# A nanobody on the helical face of an HPr domain

The binder covered a helical surface of an HPr domain-containing protein from Exiguobacterium, where threonine, arginine and histidine side chains lay beside a nonpolar patch of proline, leucine and valine. All structures and binding effects described here were computed, and none is an experimental finding.

Target sequence: MEKTYHVTVERGFATLLTRCAHFALAHNVVIRLDSFRLEPTPEALVEALALPIGTHTELRLTVNDDSTVDEFERFLSTYQL

Starting nanobody (VHH), numbered sequentially along its 123 residues: QVQLQESGGGLVQAGGSLRLSCTTSGLTSSIYSISWFRQAPGEEREFVGAIVVGDGGTDYADSVKGRFTISRDNAKNTFYLQMNSLKTEDTAVYYCAALVNVYPGGIRAKLYWGQGTQVTVSS

Computed backbone of the complex, before any changes:
């Protein structure tokens, strides 16, 4: 299952990217940020902070588990969409 | 540069608890997050969990969720991994890693690793 989210990054941009990298690692998933991909590897932590992401970013989450979707959406709720 | 020192590992029976510490020094104001990884013999390093310094948000691997908790001390130079309800499959060398961003926009981001601390869970 793939879910798409549109986020507006007003504050905590580095935090959002870092949390996405943590989430990818925690759930062994790939998170797509616009045309870029965060793999579930330690290298994604460094790569996330280097991404040239604009203020309006599309997040794509591919998972098979509703509880993982709920967790991701709860984390996103701390950012204005 | 950031230095990390893990401590608190040891031998514990299944069902028991341990608390690991990750003491940070150096340019610690540049730390964005602290992550815990573990590695059993012959395995790749496995993510355990992480905490973002700025907002305190935590993420945990599904295999440890509900049993492990990451926290930070009041002085903010030590991070903890509280491990409860330990299982034999939790046996591994545990590493902390600091994600450091010296320059806004991530251009100088770097991941620093500690040397590891052994946790052995016996049945």
């Amino acid at each position: 299952m793939e879910k798409t989210y549109h986020v507006t990054v007003e504050r905590g941009f580095a935090t959002l990217l870092t949390r996405c990298a943590h989430f990818a690692l925690a759930h062994n998933v790939v998170i797509r940020l616009d045309s870029f991909r965060l793999e579930p590897t330690p290298e994604a932590l460094v790569e996330a902070l280097a991404l040239p992401i604009g203020t309006h970013t599309e997040l794509r989450l591919t998972v098979n588990d509703d509880s993982t979707v709920d967790e991701f959406e709860r984390f996103l709720s701390t950012y204005q969409l | 540069q950031v230095q990390l020192q893990e401590s608190g590992g040891g031998l514990v029976q299944a069902g028991g608890s341990l608390r690991l510490s990750c003491t940070t020094s150096g340019l610690t104001s540049s730390i964005y997050s602290i992550s815990w990884f573990r590695q059993a013999p012959g395995e790749e390093r496995e993510f355990v969990g992480a905490i973002v310094v700025g907002d305190g948000g935590t993420d945990y691997a599904d295999s440890v969720k509900g049993r492990f908790t990451i926290s930070r001390d009041n002085a903010k130079n030590t991070f903890y991994l509280q491990m409860n309800s330990l299982k034999t499959e939790d046996t591994a060398v545990y590493y902390c890693a600091a994600l450091v961003n010296v320059y806004p926009g991530g251009i100088r981001a770097k991941l620093y690793w500690g040397q590891g601390t052994q946790v052995t869970v016996s049945s």

In the starting model, binder S33 in the CDR1 loop hydrogen-bonded to target H22. In CDR2, binder A50 and V52 rested on target H22 and R19 respectively, and binder D59 formed a salt bridge with R19. The binder's CDR3 residues L99, A109 and L111, with framework residues F37, F47 and W113, covered target L25, A26, P42, L45, V46 and L49.

Each variant was made from, and compared with, the best design so far, called the reference.

## The loops around target H22 and L45

With S33D+G57N+N101S, the target was predicted to be held far more weakly. Binder S33 had hydrogen-bonded to target H22, while binder G57 only grazed target R19 and binder N101 had no lasting contact. The variant could not be placed reliably, so its new contacts were unknown. An aspartate may have been costly to bury at position 33, but the edits were not separated.

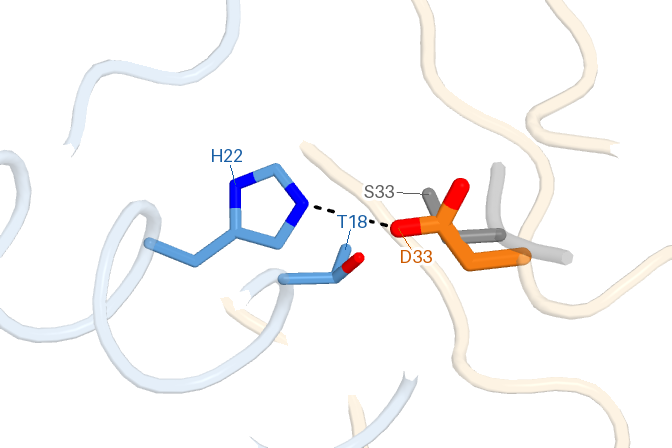
Binder S33D is shown by target T18 and H22, with the old side chain gray, the new one orange and target residues blue. Dashes in these pictures mark polar contacts in a single prediction; some don't hold up in repeat predictions, and the text doesn't count them.

The G57T+N101V mutant was expected to bind far less avidly than the reference, and its position on the target was uncertain. Neither original residue had made much contact, so the contacts did not explain the loss. One possibility was that CDR2 needed a backbone shape that only glycine adopts easily.

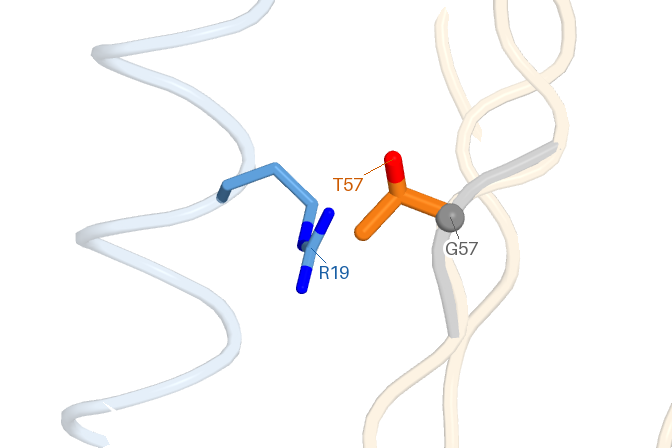
Binder G57T is shown near target R19, overlaid on the reference pose.

Put simply, S35R made the modelled binder stick far less tightly. Binder S35 had just reached target H22 and L45, and with arginine no dependable complex emerged. The site probably lacked room for a long, charged side chain.

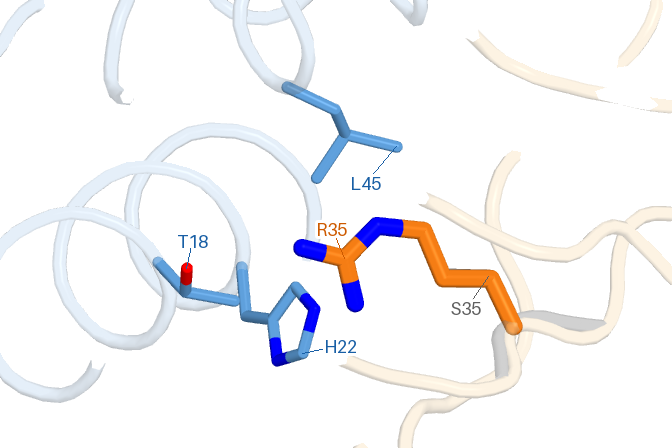
Binder S35R is shown with target T18, H22 and L45, overlaid on the reference pose.

Given L99G, predicted binding dropped sharply. Binder L99 had nestled against target L45, V46 and L49, and the glycine variant found no clear seat. Removing the side chain likely left that nonpolar patch uncovered and may also have loosened CDR3.

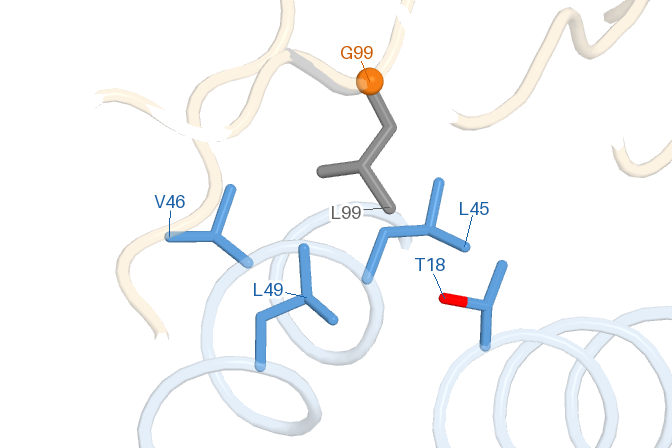
Binder L99G is shown facing target L45, V46 and L49, overlaid on the reference pose.

With S33V, the computed hold on the target was far weaker. Valine lacks the hydroxyl that let binder S33 bond to target H22, and it adds a branched carbon skeleton. Either change could have mattered, and the complex was too uncertain to distinguish them.

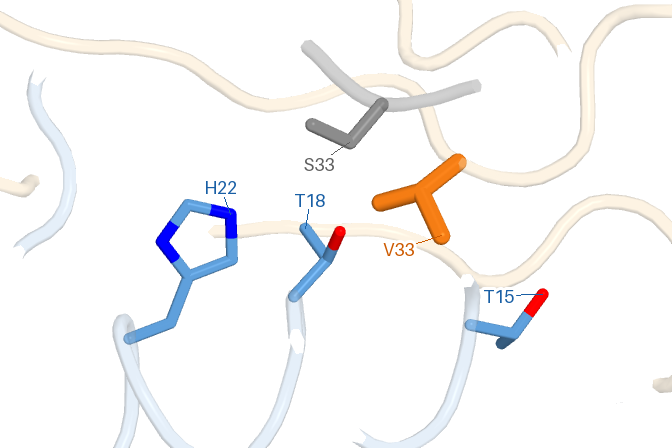
Binder S33V is shown beside target T15, T18 and H22.

## The rim at target V46 and L49

The T58P+G105L+A109Q mutant was predicted to bind far less avidly than the reference. Binder A109 had lain against target V46 and L49, while binder T58 and G105 had skimmed target R19 and L49 respectively. No trustworthy arrangement resulted. Glutamine may have been too large or polar for the patch, or proline may have distorted the CDR2 backbone.

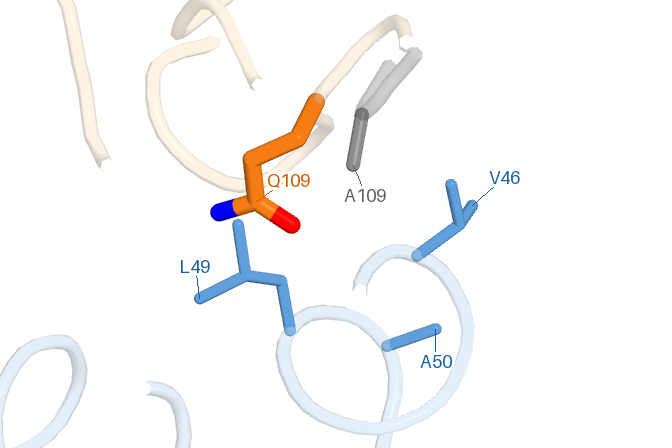
Binder A109Q is shown with target V46, L49 and A50, overlaid on the reference pose.

In short, Y32L+S33D+G105E made the binder stick far less tightly in the prediction. Binder Y32 had leaned on target A14 and L49, binder S33 had bonded to target H22, and binder G105 had brushed target L49. The new contacts could not be determined. A second loss involving S33D added to the suspicion against it, although glutamate near a leucine was also a plausible cost.

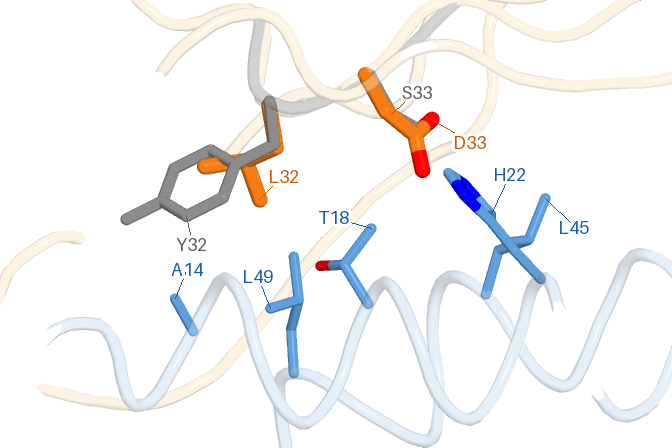
Binder S33D and Y32L are shown with target A14, T18, H22 and L49, overlaid on the reference pose.

Modelled binding fell steeply with K110F, and the binder had no settled orientation. Binder K110 had made only glancing contact with target V46, which did not account for so large an effect. The starting design remained the reference.

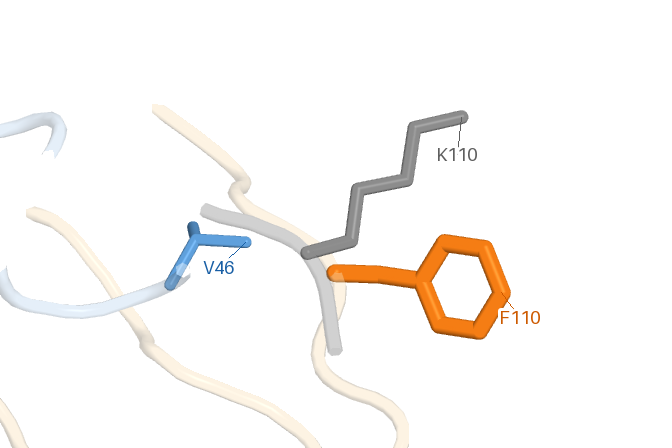
Binder K110F is shown near target V46, overlaid on the reference pose.

## CDR2 and the surface from target T15 to H27

With A50G+D59E, the target was predicted to be held more tightly. Binder G50 gave up most of alanine's contact with target H22. Binder E59 lost the salt bridge to target R19, but kept its contact with H22, extended across target F23 and A26, and hydrogen-bonded to target H27. Like the aspartate, it sat near the negative charge of target E71.

Elsewhere, binder S35 gained a hydrogen bond to target H22, binder F47 closed onto the same histidine, and binder V52 reached target T15, while binder A109 slipped off target V46. Glutamate's longer reach and the space freed by glycine may have let the helix settle better, though neither edit was tested alone. Both were carried forward in the new reference.

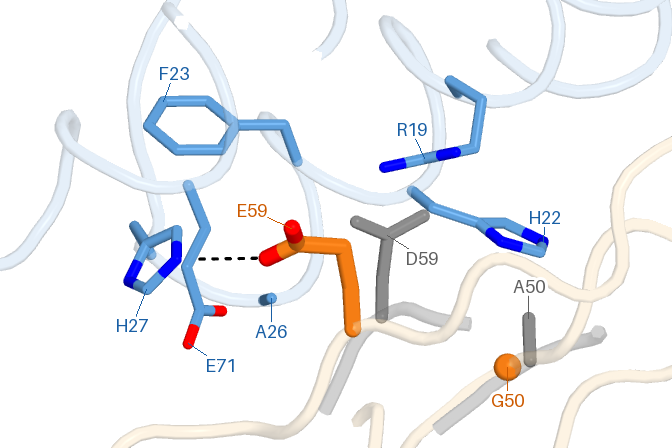
Binder D59E and A50G are shown with target R19, H22, F23, A26, H27 and E71.

The G57R+L99R+A109L mutant was expected to bind far less avidly than this reference, and it yielded no convincing complex. Binder L99 had covered target L45, V46 and L49, with binder A109 also on L49. A charge in that patch was a likely liability, consistent with the need for leucine suggested by L99G. An arginine near target R19, or extra bulk at binder position 109, could also have contributed.

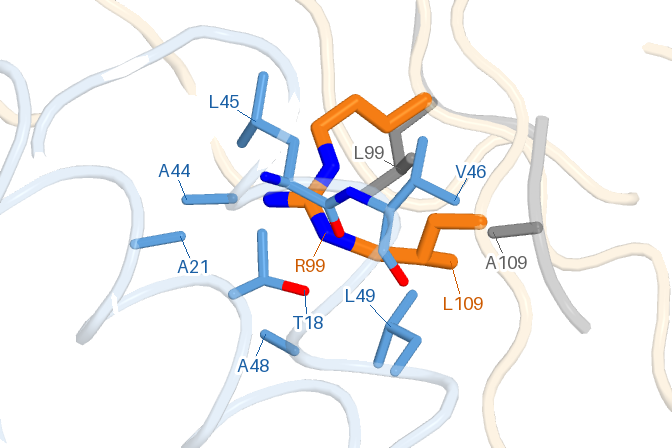
Binder L99R and A109L are shown with target L45, V46, A48 and L49, overlaid on the reference pose.

Simply stated, G50R made the modelled binder stick far less tightly. Binder G50 had lain just within reach of target H22, and the arginine variant could not be positioned with any assurance. Since both alanine and glycine had fitted here, crowding was the likeliest explanation.

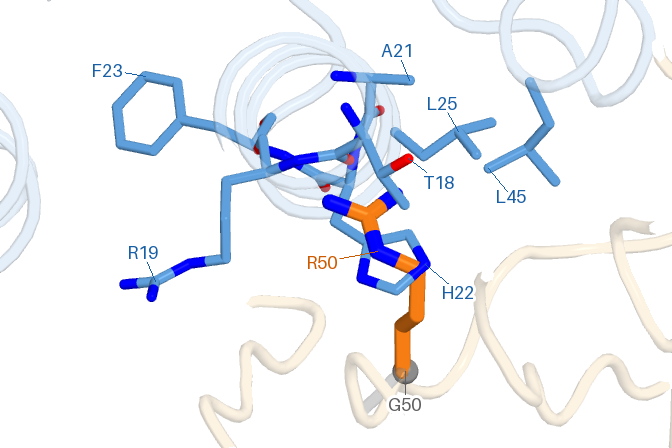
Binder G50R is shown among target T18, R19, H22, L25 and L45, overlaid on the reference pose.

Given D55T, computed binding dropped heavily. In the reference, binder D55 rested on target T15 and formed a salt bridge with target R19. The variant's placement was unresolved, but neutral threonine could not supply that charge pairing. The loss may have mattered more because binder position 59 no longer paired with the arginine.

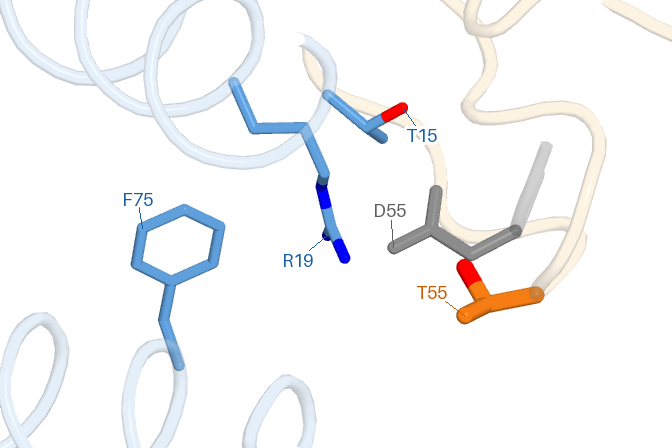
Binder D55T is shown with target T15, R19 and F75.

With V52D, the predicted hold on the target was far weaker, and no clear binding mode remained. Binder V52 had fitted against target T15, T18 and R19. These residues are polar, but their methyl and methylene groups offer a surface suited to valine. Stripping water from an aspartate probably cost more than the nearby arginine could repay.

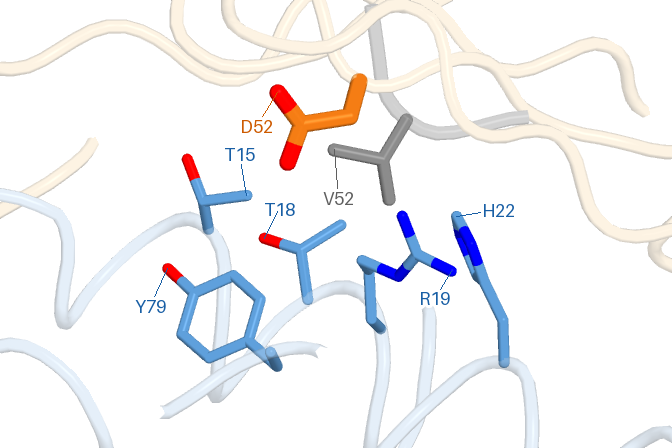
Binder V52D is shown against target T15, T18, R19 and H22.

## The loops near target T15, T18 and L49

The Y32V mutant was predicted to bind more avidly than the reference. Binder Y32 had touched target A14 and L49, whereas valine sat against target T18, and binder F37 gained contact with target L45. The compact side chain may have allowed a closer fit. Leucine had appeared here only alongside S33D+G105E, so that earlier loss had not shown a need for tyrosine. Y32V joined the reference.

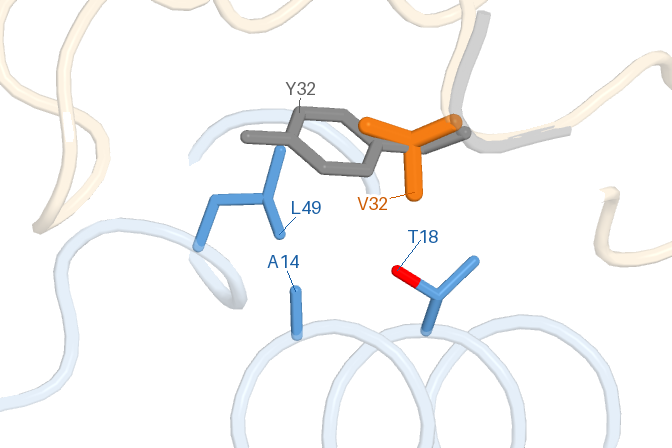
Binder Y32V is shown with target A14, T18 and L49.

Put simply, L99M+G106R+A109Y made the binder stick far less tightly in the model. Binder M99 still met target L45, V46 and L49, binder Y109 still met L49, and binder position 106 remained without a steady partner. The losses lay elsewhere: binder F37 and L111 came off target L45, and binder D62 lost its hydrogen bond to target H27. The new side chains may have kept their local contacts while nudging the rest of the binder out of place.

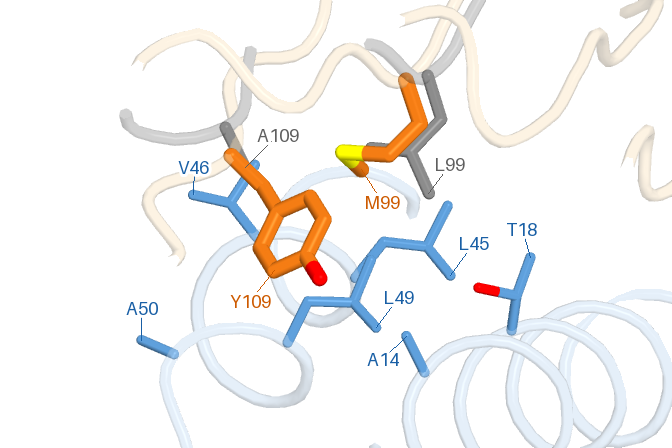
Binder L99M and A109Y are shown with target T18, L45, V46 and L49.

Expected binding fell sharply with S33F+G106V, leaving the geometry of the complex in doubt. In this reference, binder S33 only brushed target T18 and H22, and binder G106 had no stable contact. A lost hydrogen bond was therefore a poor explanation. Together with the aspartate and valine variants, the result suggested limited room at position 33, although G106V may also have strained CDR3.

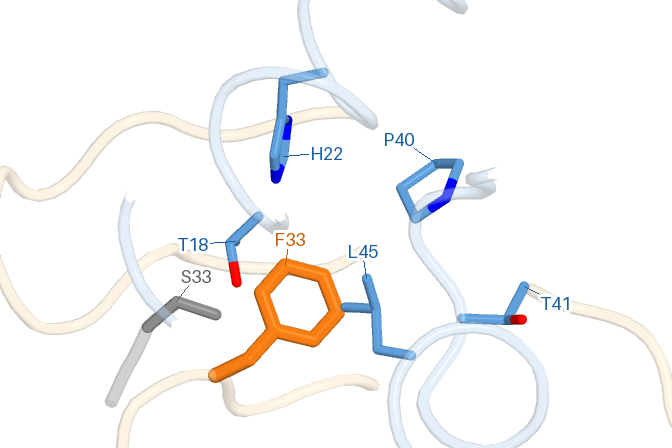
Binder S33F is shown with target T18, H22 and L45.

With V53L+G54T+I107D, the target was predicted to be held more tightly. Binder G54 had only grazed target T15, whereas threonine formed a hydrogen bond with it. Binder positions 53 and 107 made no lasting target contact before or after. The new bond was the most visible explanation, but indirect effects of the other edits could not be excluded. All three were kept.

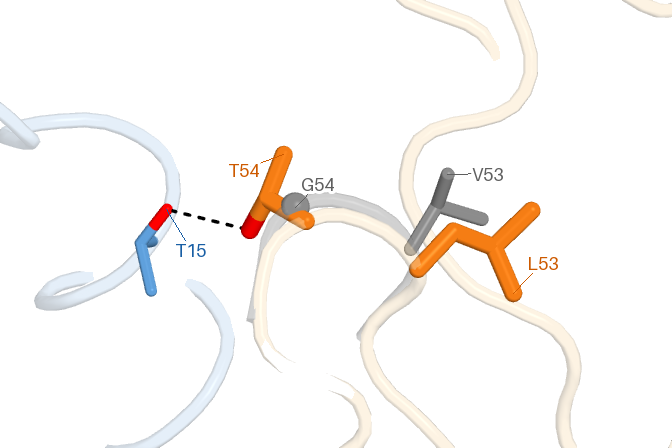
Binder G54T and V53L are shown near target T15.

## The interface as a whole

That variant was the best overall. It carried Y32V+A50G+V53L+G54T+D59E+I107D and was predicted to bind far better than the starting design, through a confidently modelled interface.

Final sequence: QVQLQESGGGLVQAGGSLRLSCTTSGLTSSIVSISWFRQAPGEEREFVGGIVLTDGGTEYADSVKGRFTISRDNAKNTFYLQMNSLKTEDTAVYYCAALVNVYPGGDRAKLYWGQGTQVTVSS

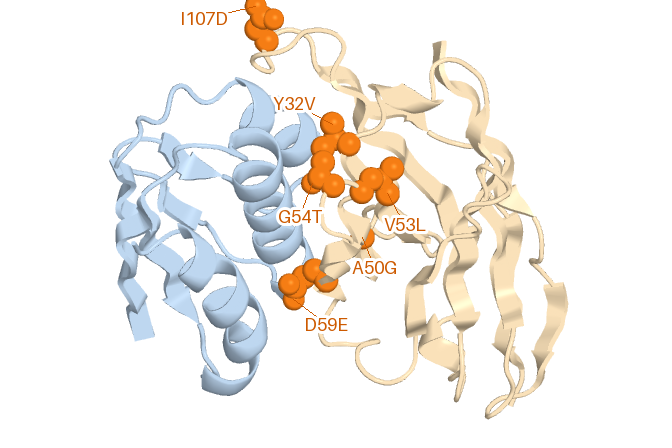
The whole final complex is shown with the target pale blue, the binder pale orange and the side chains that differ from the start as orange spheres.

The predictions favored small binder residues around target H22: serines at 33 and 35, both hydrogen-bonded to it in the final model, and glycine at 50, which arrived together with a glutamate at 59 that reached target H27. Toward target T15, T18 and R19, they favored compact valines at binder positions 32 and 52 and an aspartate at 55 for the salt bridge. A hydrogen-bonding threonine at binder position 54 was supported as part of a combined edit.

Over target L45, V46 and L49, the preferred designs kept leucine at binder position 99 and alanine at 109. Binder F37, F47, L111 and W113 supplied further nonpolar cover, and binder D62 bonded to target H27, though none of these five was varied.

The predictions argued against larger side chains at binder positions 33, 35 and 50, an acid at 52, loss of the acid at 55, and stripping or charging the side chain at 99. They also favored leaving binder G57 and K110 alone despite their slight contacts, although G57 was only ever changed alongside other residues.